# Minibinder variants against ribosomal protein eL18

The target was large ribosomal subunit protein eL18 from *Picrophilus torridus*.

Target sequence: MSVKVEKKTDSYLKDTIQKLLERSRESGSVFWRDIAIRLSSSRKNYATVNLGKLQRIASDDDIIVIPGYLLSSGVFNKKIKVSAFKISEKALKKLNDAGSEFVNLVDLASENPKGTNIKIIR

Starting minibinder: SDAEFDAAVYRVENLWLELADLREDFEEVREASGGSPEGRAQMAAIREKFRATLDEARRIIRRYPERFRAALPQIYFFIMNQ

A model of the two together, with the target as the first chain:
């Protein structure tokens, strides 16, 4: 097995971290480097956020990054753009049903390389 | 193979997230309506889906038990200790 294939164990995480670091270097902003550093730690340190928390603290049109997991519990009807490392199937459905949008971290970093006006929620 | 294990890691983490979501659903229903027949029926349905999801995650982990324990120790222990 080549060295490249061995380094692909947990490749989704490694690819995410690598690309966020690239976006940070390219933009000169530390925002995505901070997110990548958080994801480099143990999974037990990842944020776990339910839609009910987003309902309580987000405003419509917010752009939100969760350095971890988005789960579905709670009432949700805000219209936001949200990104996370992973989202549950039910959370994705509830988010879309409310007229909100989920974007994965790498795609959001490509759209907004400096992290302008993004709220980090844990 | 390493490619097969990598795909398994991705799948197991997704299943683990579903399990976490189902646990929170269960607790929410229990607190809101656990004493009613409707709440008990909802809790039973959540428990059934939790069991099916857990069984699938365990099936995948058992193909690579040592590798999963090394790669995703917290997720491994959560799934295997249910």
């Amino acid at each position: 097995m080549s060295v490249k294939v061995e380094k692909k164990t947990d490749s989704y995480l490694k690819d995410t971290i690598q690309k966020l670091l690239e976006r940070s270097r390219e933009s000169g902003s530390v925002f995505w480097r901070d997110i990548a550093i958080r994801l480099s730690s143990s999974r037990k340190n990842y944020a776990t956020v339910n839609l009910g928390k987003l309902q309580r603290i987000a405003s419509d049109d917010d752009i939100i990054v969760i350095p971890g997991y988005l789960l579905s519990s709670g009432v949700f009807n805000k219209k936001i753009k949200v990104s996370a490392f992973k989202i549950s199937e039910k959370a994705l459905k509830k988010l879309n049903d409310a007229g909100s949008e989920f974007v994965n971290l790498v795609d959001l970093a490509s759209e907004n390389p400096k992290g302008t006006n993004i709220k980090i929620i844990r | 193979s390493d490619a097969e294990f990598d795909a398994a890691v991705y799948r197991v983490e997704n299943l683990w997230l579903e399990l976490a979501d189902l646990r929170e659903d269960f607790e929410e229903v229990r607190e809101a309506s656990g004493g009613s027949p409707e709440g008990r029926a909802q809790m039973a349905a959540i428990r059934e889906k939790f069991r099916a999801t857990l069984d699938e995650a365990r099936r995948i982990i058992r193909r690579y038990p040592e590798r999963f324990r090394a790669a995703l120790p917290q997720i491994y222990f959560f799934i295997m200790n249910q």

All structures and outcomes here were computed, and none was confirmed by experiment.

## The binder's first helix

Trial 1 changed aspartate 21 to threonine, giving a binder predicted to bind less avidly than the starting design, which remained the template, the best design so far. Asp21 had hydrogen-bonded to the target's Ser72 and Ser88. In a shifted pose, Thr21 instead bonded to the target backbone at Glu89 and Lys90. A carboxylate probably suited that pair of loop serines better than a single hydroxyl did.

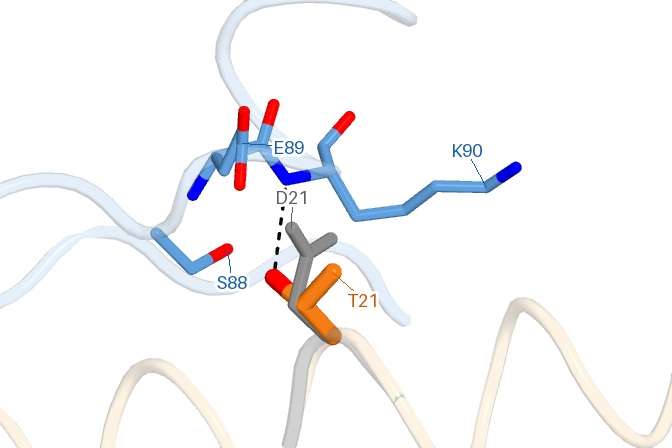
Aspartate 21 (gray) to threonine (orange) near target Ser88, Glu89 and Lys90 (blue), with the old binder laid onto the new pose. Only one of the repeated predictions is pictured each time, with dashes for its possible hydrogen bonds; the text counts only contacts that most of the models share.

In trial 2, swapping leucine 17 to tyrosine severely impaired predicted binding. Both side chains lay against the target's Tyr69, Leu71, Lys86, Ile87 and Ser88, and tyrosine even added a hydrogen bond to the Lys86 backbone. The binder moved, however, and lost contacts with target Asp10, Ser11 and Tyr12, so the ring may have been too bulky for the original seating.

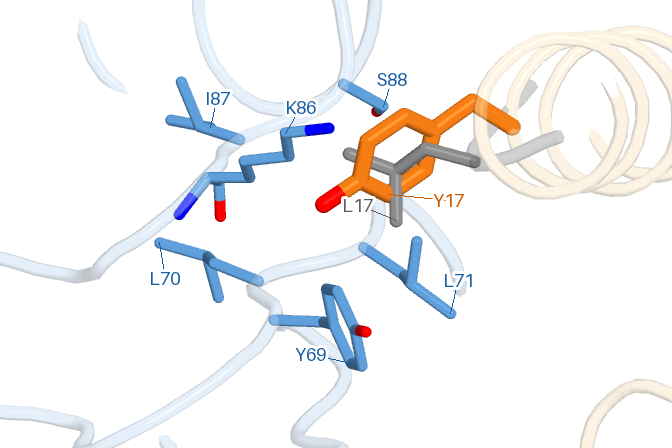
Leucine 17 to tyrosine among target Tyr69, Leu71, Lys86, Ile87 and Ser88.

Trial 3, tyrosine 10 to tryptophan, was judged equivalent to the template in modelled binding. Either ring rested on the target's Tyr12 and Lys86, and the binder's backbone kept its hydrogen bond to that lysine. The larger ring apparently added nothing useful.

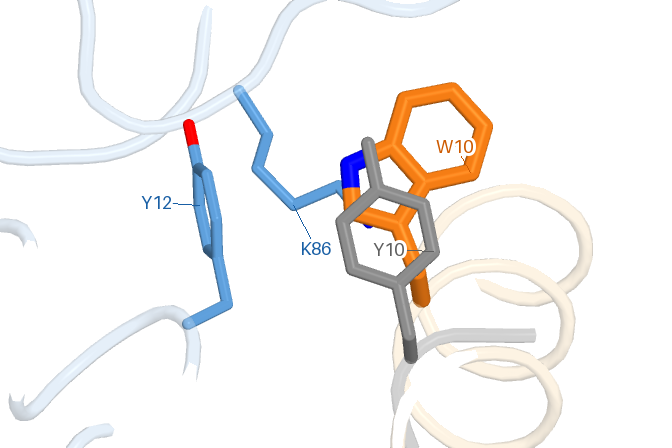
Tyrosine 10 to tryptophan beside target Tyr12 and Lys86.

Trial 4 took glutamate 18 to lysine, and this binder was predicted to bind more strongly. Glu18 had sat close to the target's Glu89, whereas Lys18 made no lasting contact, so relief of charge repulsion was the likely reason. The pose also adjusted, bringing the binder's Val9 and Glu13 against target Arg43, and its Trp16 against target Thr48. This variant became the template.

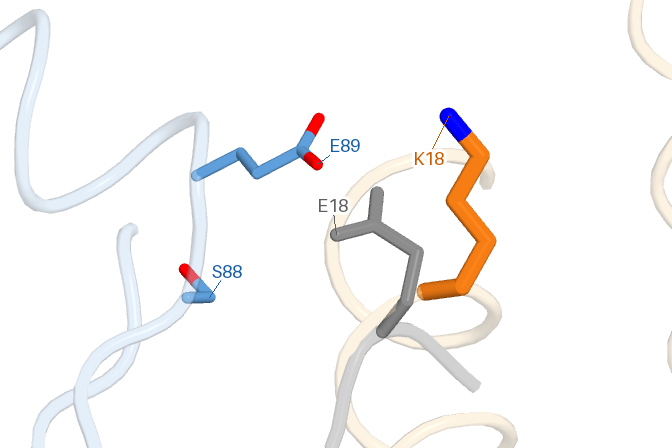
Glutamate 18 to lysine near target Ser88 and Glu89.

## The target's strands and their surroundings

Trial 5 combined alanine 7 to glutamate, tryptophan 16 to phenylalanine and isoleucine 61 to alanine, and was likely a wash. Trp16 had covered Thr48, Tyr69 and Leu71 on the target's strands, while Phe16 reached only Leu71. The backbone of Glu7 bonded to target Thr9, which alanine had only grazed, and position 61 stayed out of the interface. Gains and losses may have cancelled.

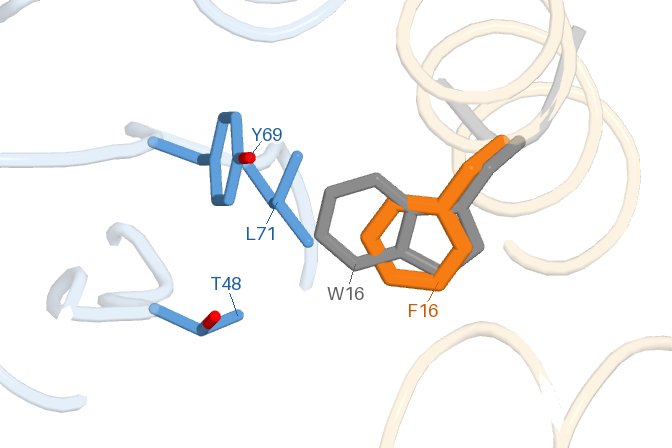
Tryptophan 16 to phenylalanine over target Thr48, Tyr69 and Leu71.

With proline 73 changed to glutamine in trial 6, the binder was expected to bind as avidly as the template. Either residue, in the binder's fourth helix, leaned on the target's Lys44, suggesting that this contact did not need proline's ring.

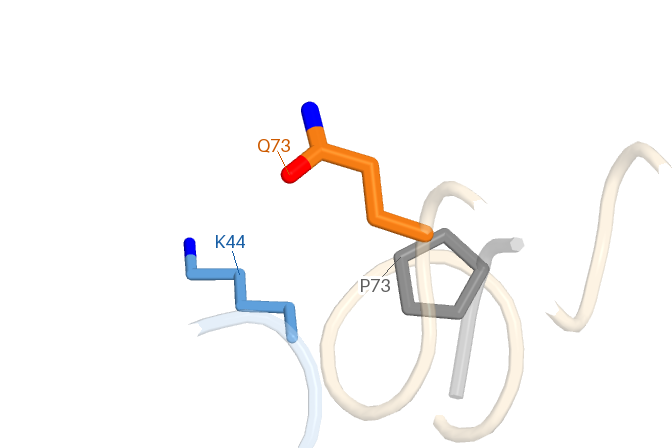
Proline 73 to glutamine beside target Lys44.

Changing tryptophan 16 to leucine in trial 7 impaired predicted binding. Leucine kept no stable hold on the target's Thr48, Tyr69 or Leu71, and the binder's Glu13 also stopped packing against Tyr69. Since phenylalanine had been tolerated, albeit alongside other mutations, this surface seemed to favor a broad aromatic side chain.

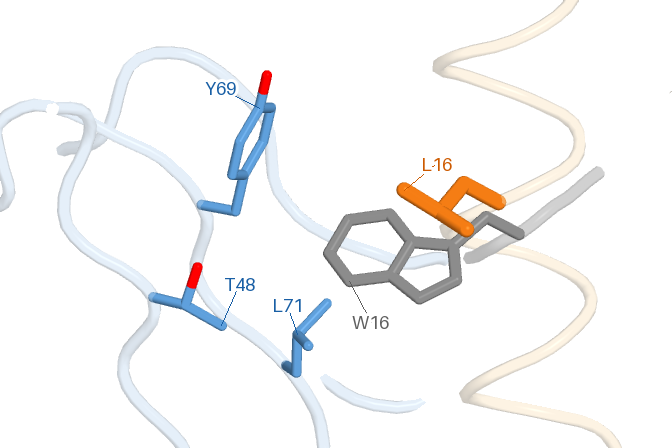
Tryptophan 16 to leucine over target Thr48, Tyr69 and Leu71.

## Around the target's Thr9, Arg43 and Lys86

Trial 8, alanine 3 to glutamate, came out level with the template in computed binding. Neither residue, near the start of the binder's first helix, engaged the target consistently, which probably left the new charge little to do.

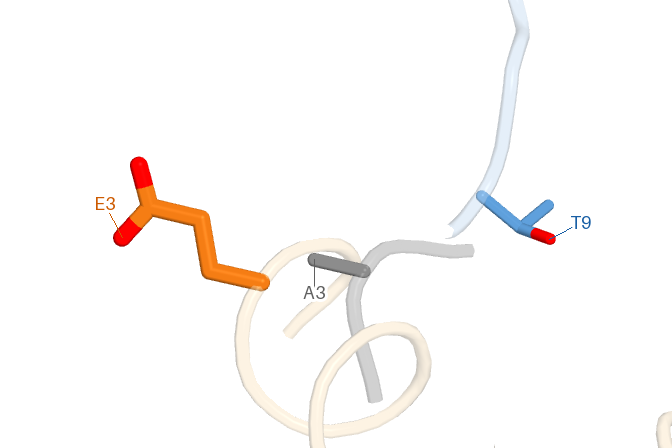
Alanine 3 to glutamate near target Thr9.

Trial 9 changed alanine 71 to glutamate, and predicted binding was slightly stronger. Both residues, at the end of the binder's third helix, used their backbone to bond to target Ser42 and Lys44, so local contacts did not explain the gain. Elsewhere, the binder's Tyr10 met target Tyr12 and its Glu24 bonded to target Ser73. The mutation was carried forward.

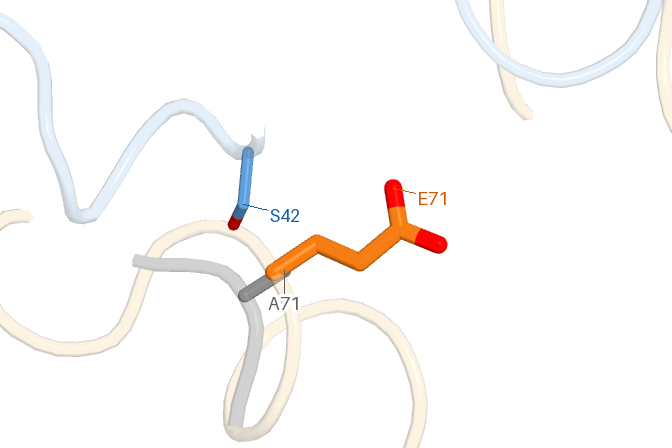
Alanine 71 to glutamate beside target Ser42.

Trial 10 joined tyrosine 10 to serine, glutamate 27 to arginine and lysine 49 to arginine, and was likely a slight improvement. Ser10 traded ring packing on the target's Tyr12 and Lys86 for backbone and side-chain hydrogen bonds to that lysine. Neither arginine held a target contact, though the binder's Glu24 gained a salt bridge to target Lys94. No single mutation could be credited, and all three entered the template.

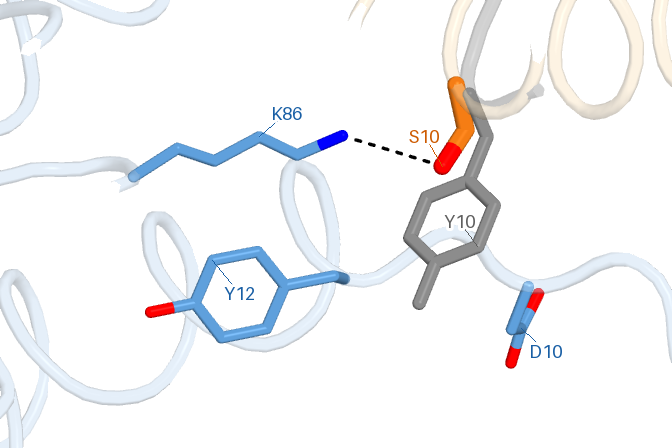
Tyrosine 10 to serine near target Asp10, Tyr12 and Lys86.

The trial 11 binder, with glutamine 74 changed to histidine, was expected to match the template in binding. Gln74 had only brushed the target's Lys44. Histidine also skimmed target Arg43, Thr48 and Tyr69, presumably too lightly to matter.

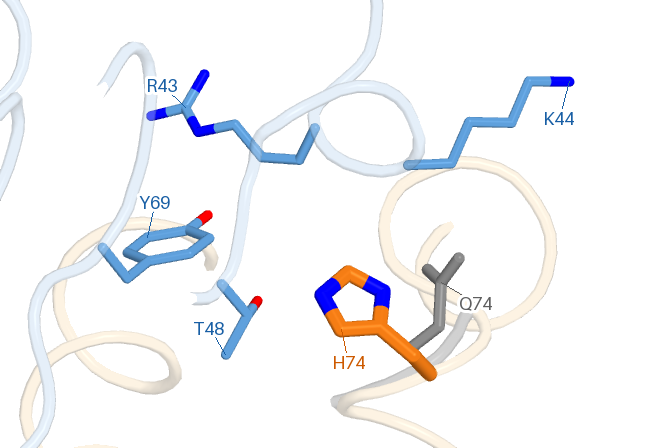
Glutamine 74 to histidine near target Arg43, Lys44, Thr48 and Tyr69.

Returning glutamate 71 to alanine in trial 12 did not alter predicted binding. In this template, Glu71 had a salt bridge to target Arg43 and hydrogen bonds along target Ser42 to Lys44. Alanine kept only the backbone bond to Lys44, so those extra contacts appeared to be worth little.

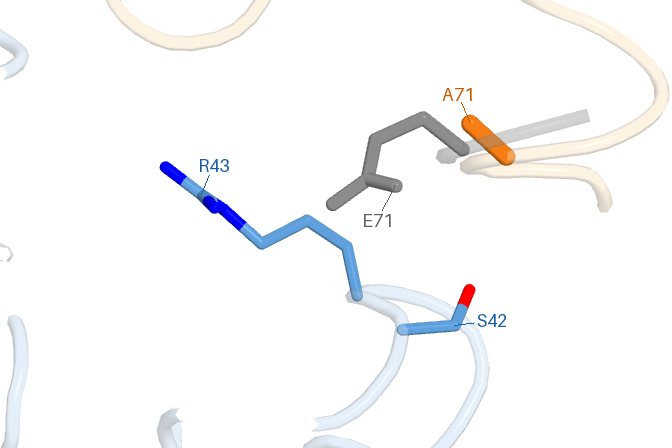
Glutamate 71 to alanine beside target Ser42 and Arg43.

## The target's serine loop

Trial 13 combined alanine 3 to phenylalanine, glutamate 24 to histidine and proline 73 to glutamate, and its modelled binding was judged far worse. His24 still touched target Ser73 but lost glutamate's salt bridge to Lys94, packing on Lys90 and bond to the Gly74 backbone. Binder positions 3 and 73 let go of target Thr9 and Lys44, respectively, and the pose shifted. Losing an acid beside the lysines plausibly hurt, but the mutations were not separated.

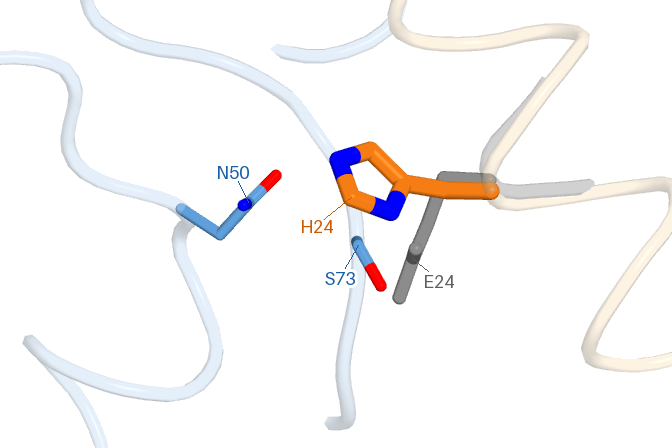
Glutamate 24 to histidine near target Asn50 and Ser73, with the old binder laid onto the new pose.

Trial 14 took aspartate 21 to tyrosine, and this binder was predicted to bind far more weakly. Asp21 had bonded to the target's Ser72 and Ser88 and to its backbone at Glu89 and Lys90. The binder now docked differently, with Tyr21 over at target Arg43, Lys44, Thr48 and Tyr69. The ring probably could neither fit the original polar niche nor replace its hydrogen bonds.

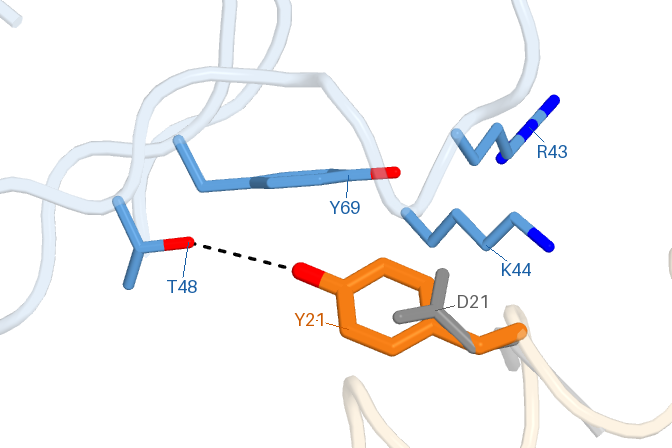
Aspartate 21 to tyrosine with target Arg43, Lys44, Thr48 and Tyr69, the old binder laid onto the new pose.

## The flank facing the target's Thr9, Arg43 and Tyr69

Trial 15 tried alanine 3 to glutamate on the newer template, and was likely a wash. Ala3 had by now settled against the target's Thr9, which glutamate only grazed. That peripheral contact seemed dispensable.

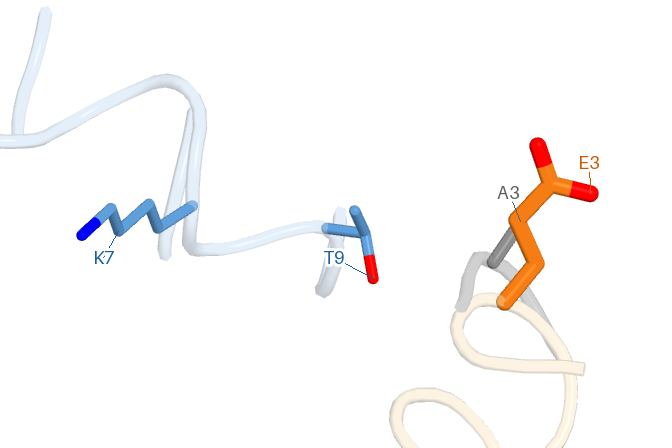
Alanine 3 to glutamate near target Lys7 and Thr9.

Trial 16 combined threonine 53 to valine, glutamate 71 to alanine and glutamine 74 to histidine, giving a binder expected to bind far less avidly. Ala71 lost the bonds along target Ser42 to Lys44, His74 settled on target Arg43 and Lys44, and position 53 had no stable target contact before or after. The pose shifted, breaking the polar links from the binder's Glu13 and Asn14 to target Lys86. The mutations at 71 and 74 had each been neutral alone, which pointed to either Val53 or the combination.

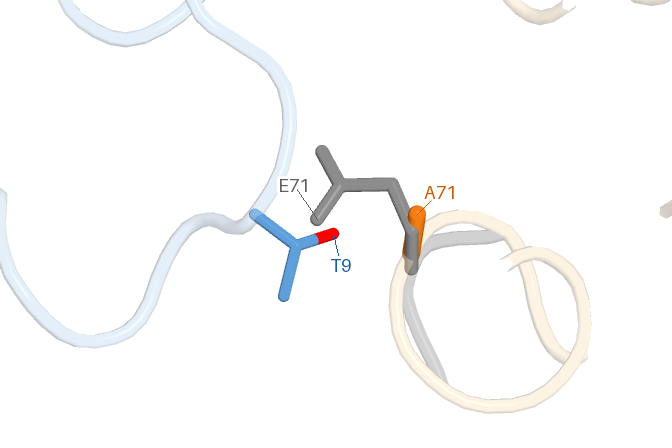
Glutamate 71 to alanine near target Thr9, with the old binder laid onto the new pose.

Swapping isoleucine 75 to leucine in trial 17 left predicted binding unchanged. Ile75 had reached from the fourth helix to the target's Tyr69, and leucine gave that up. The binder's Glu13 and Trp16 also covered that ring, perhaps making the contact redundant.

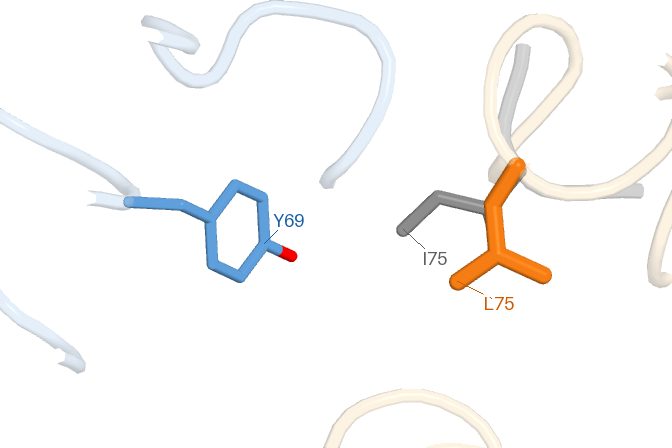
Isoleucine 75 to leucine near target Tyr69.

Trial 18, glutamate 13 to glutamine, was judged equivalent in computed binding. The salt bridges to target Arg43 and Lys86 disappeared, but glutamine packed against and hydrogen-bonded to target Tyr69 and Lys86. A new salt bridge from the binder's Asp6 to target Arg43 may have compensated.

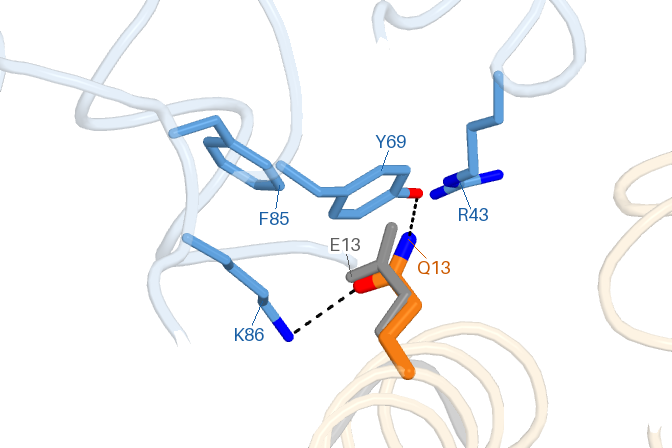
Glutamate 13 to glutamine among target Arg43, Tyr69, Phe85 and Lys86.

Trial 19 changed glutamate 71 to lysine, and this binder was predicted to bind as strongly as the template. The salt bridge to target Arg43 and the neighboring hydrogen bonds gave way to two positive charges side by side. Tolerance of that reversal suggested that the interface depended little on this side chain.

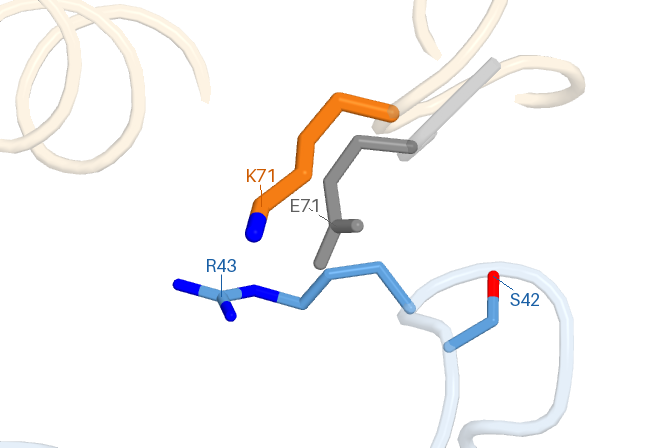
Glutamate 71 to lysine beside target Ser42 and Arg43.

## The whole interface

The best design was the trial 10 variant, carrying tyrosine 10 to serine, glutamate 18 to lysine, glutamate 27 to arginine, lysine 49 to arginine and alanine 71 to glutamate. Its interface was modelled with confidence, and its predicted binding was far better than the starting design's.

Its sequence: SDAEFDAAVSRVENLWLKLADLREDFREVREASGGSPEGRAQMAAIRERFRATLDEARRIIRRYPERFRAELPQIYFFIMNQ

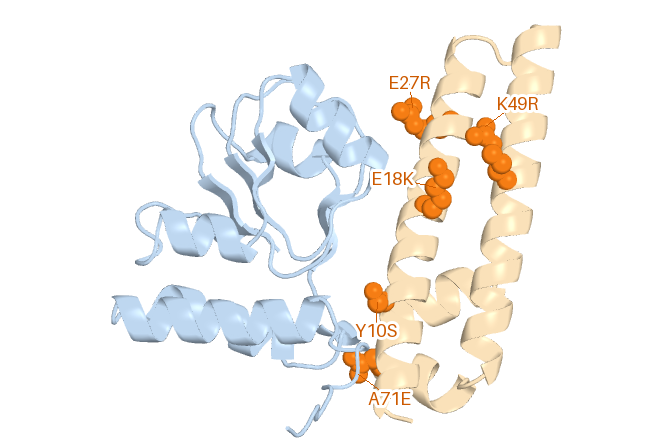
The final complex, with the target pale blue, the binder pale orange and side chains that differ from the start as orange spheres.

The predictions favored an interface carried by the binder's first helix. They preferred aspartate at 21 for the target's Ser72 and Ser88, an aromatic ring at 16 over the target's strands, and leucine rather than tyrosine at 17. Lysine beat glutamate at 18, near target Glu89. The best design also set acids at 24, 25 and 28 against the target's Lys90 and Lys94 patch, though none was tested alone.

Around target Lys86, glutamate or glutamine served at binder position 13, and serine or an aromatic at 10. Binder positions 3, 71, 73, 74 and 75 tolerated the single mutations tried. The models argued against replacing Asp21, adding bulk at 17, losing the ring at 16 or keeping an acid at 18, and against assuming that individually neutral mutations would stay harmless within a larger set.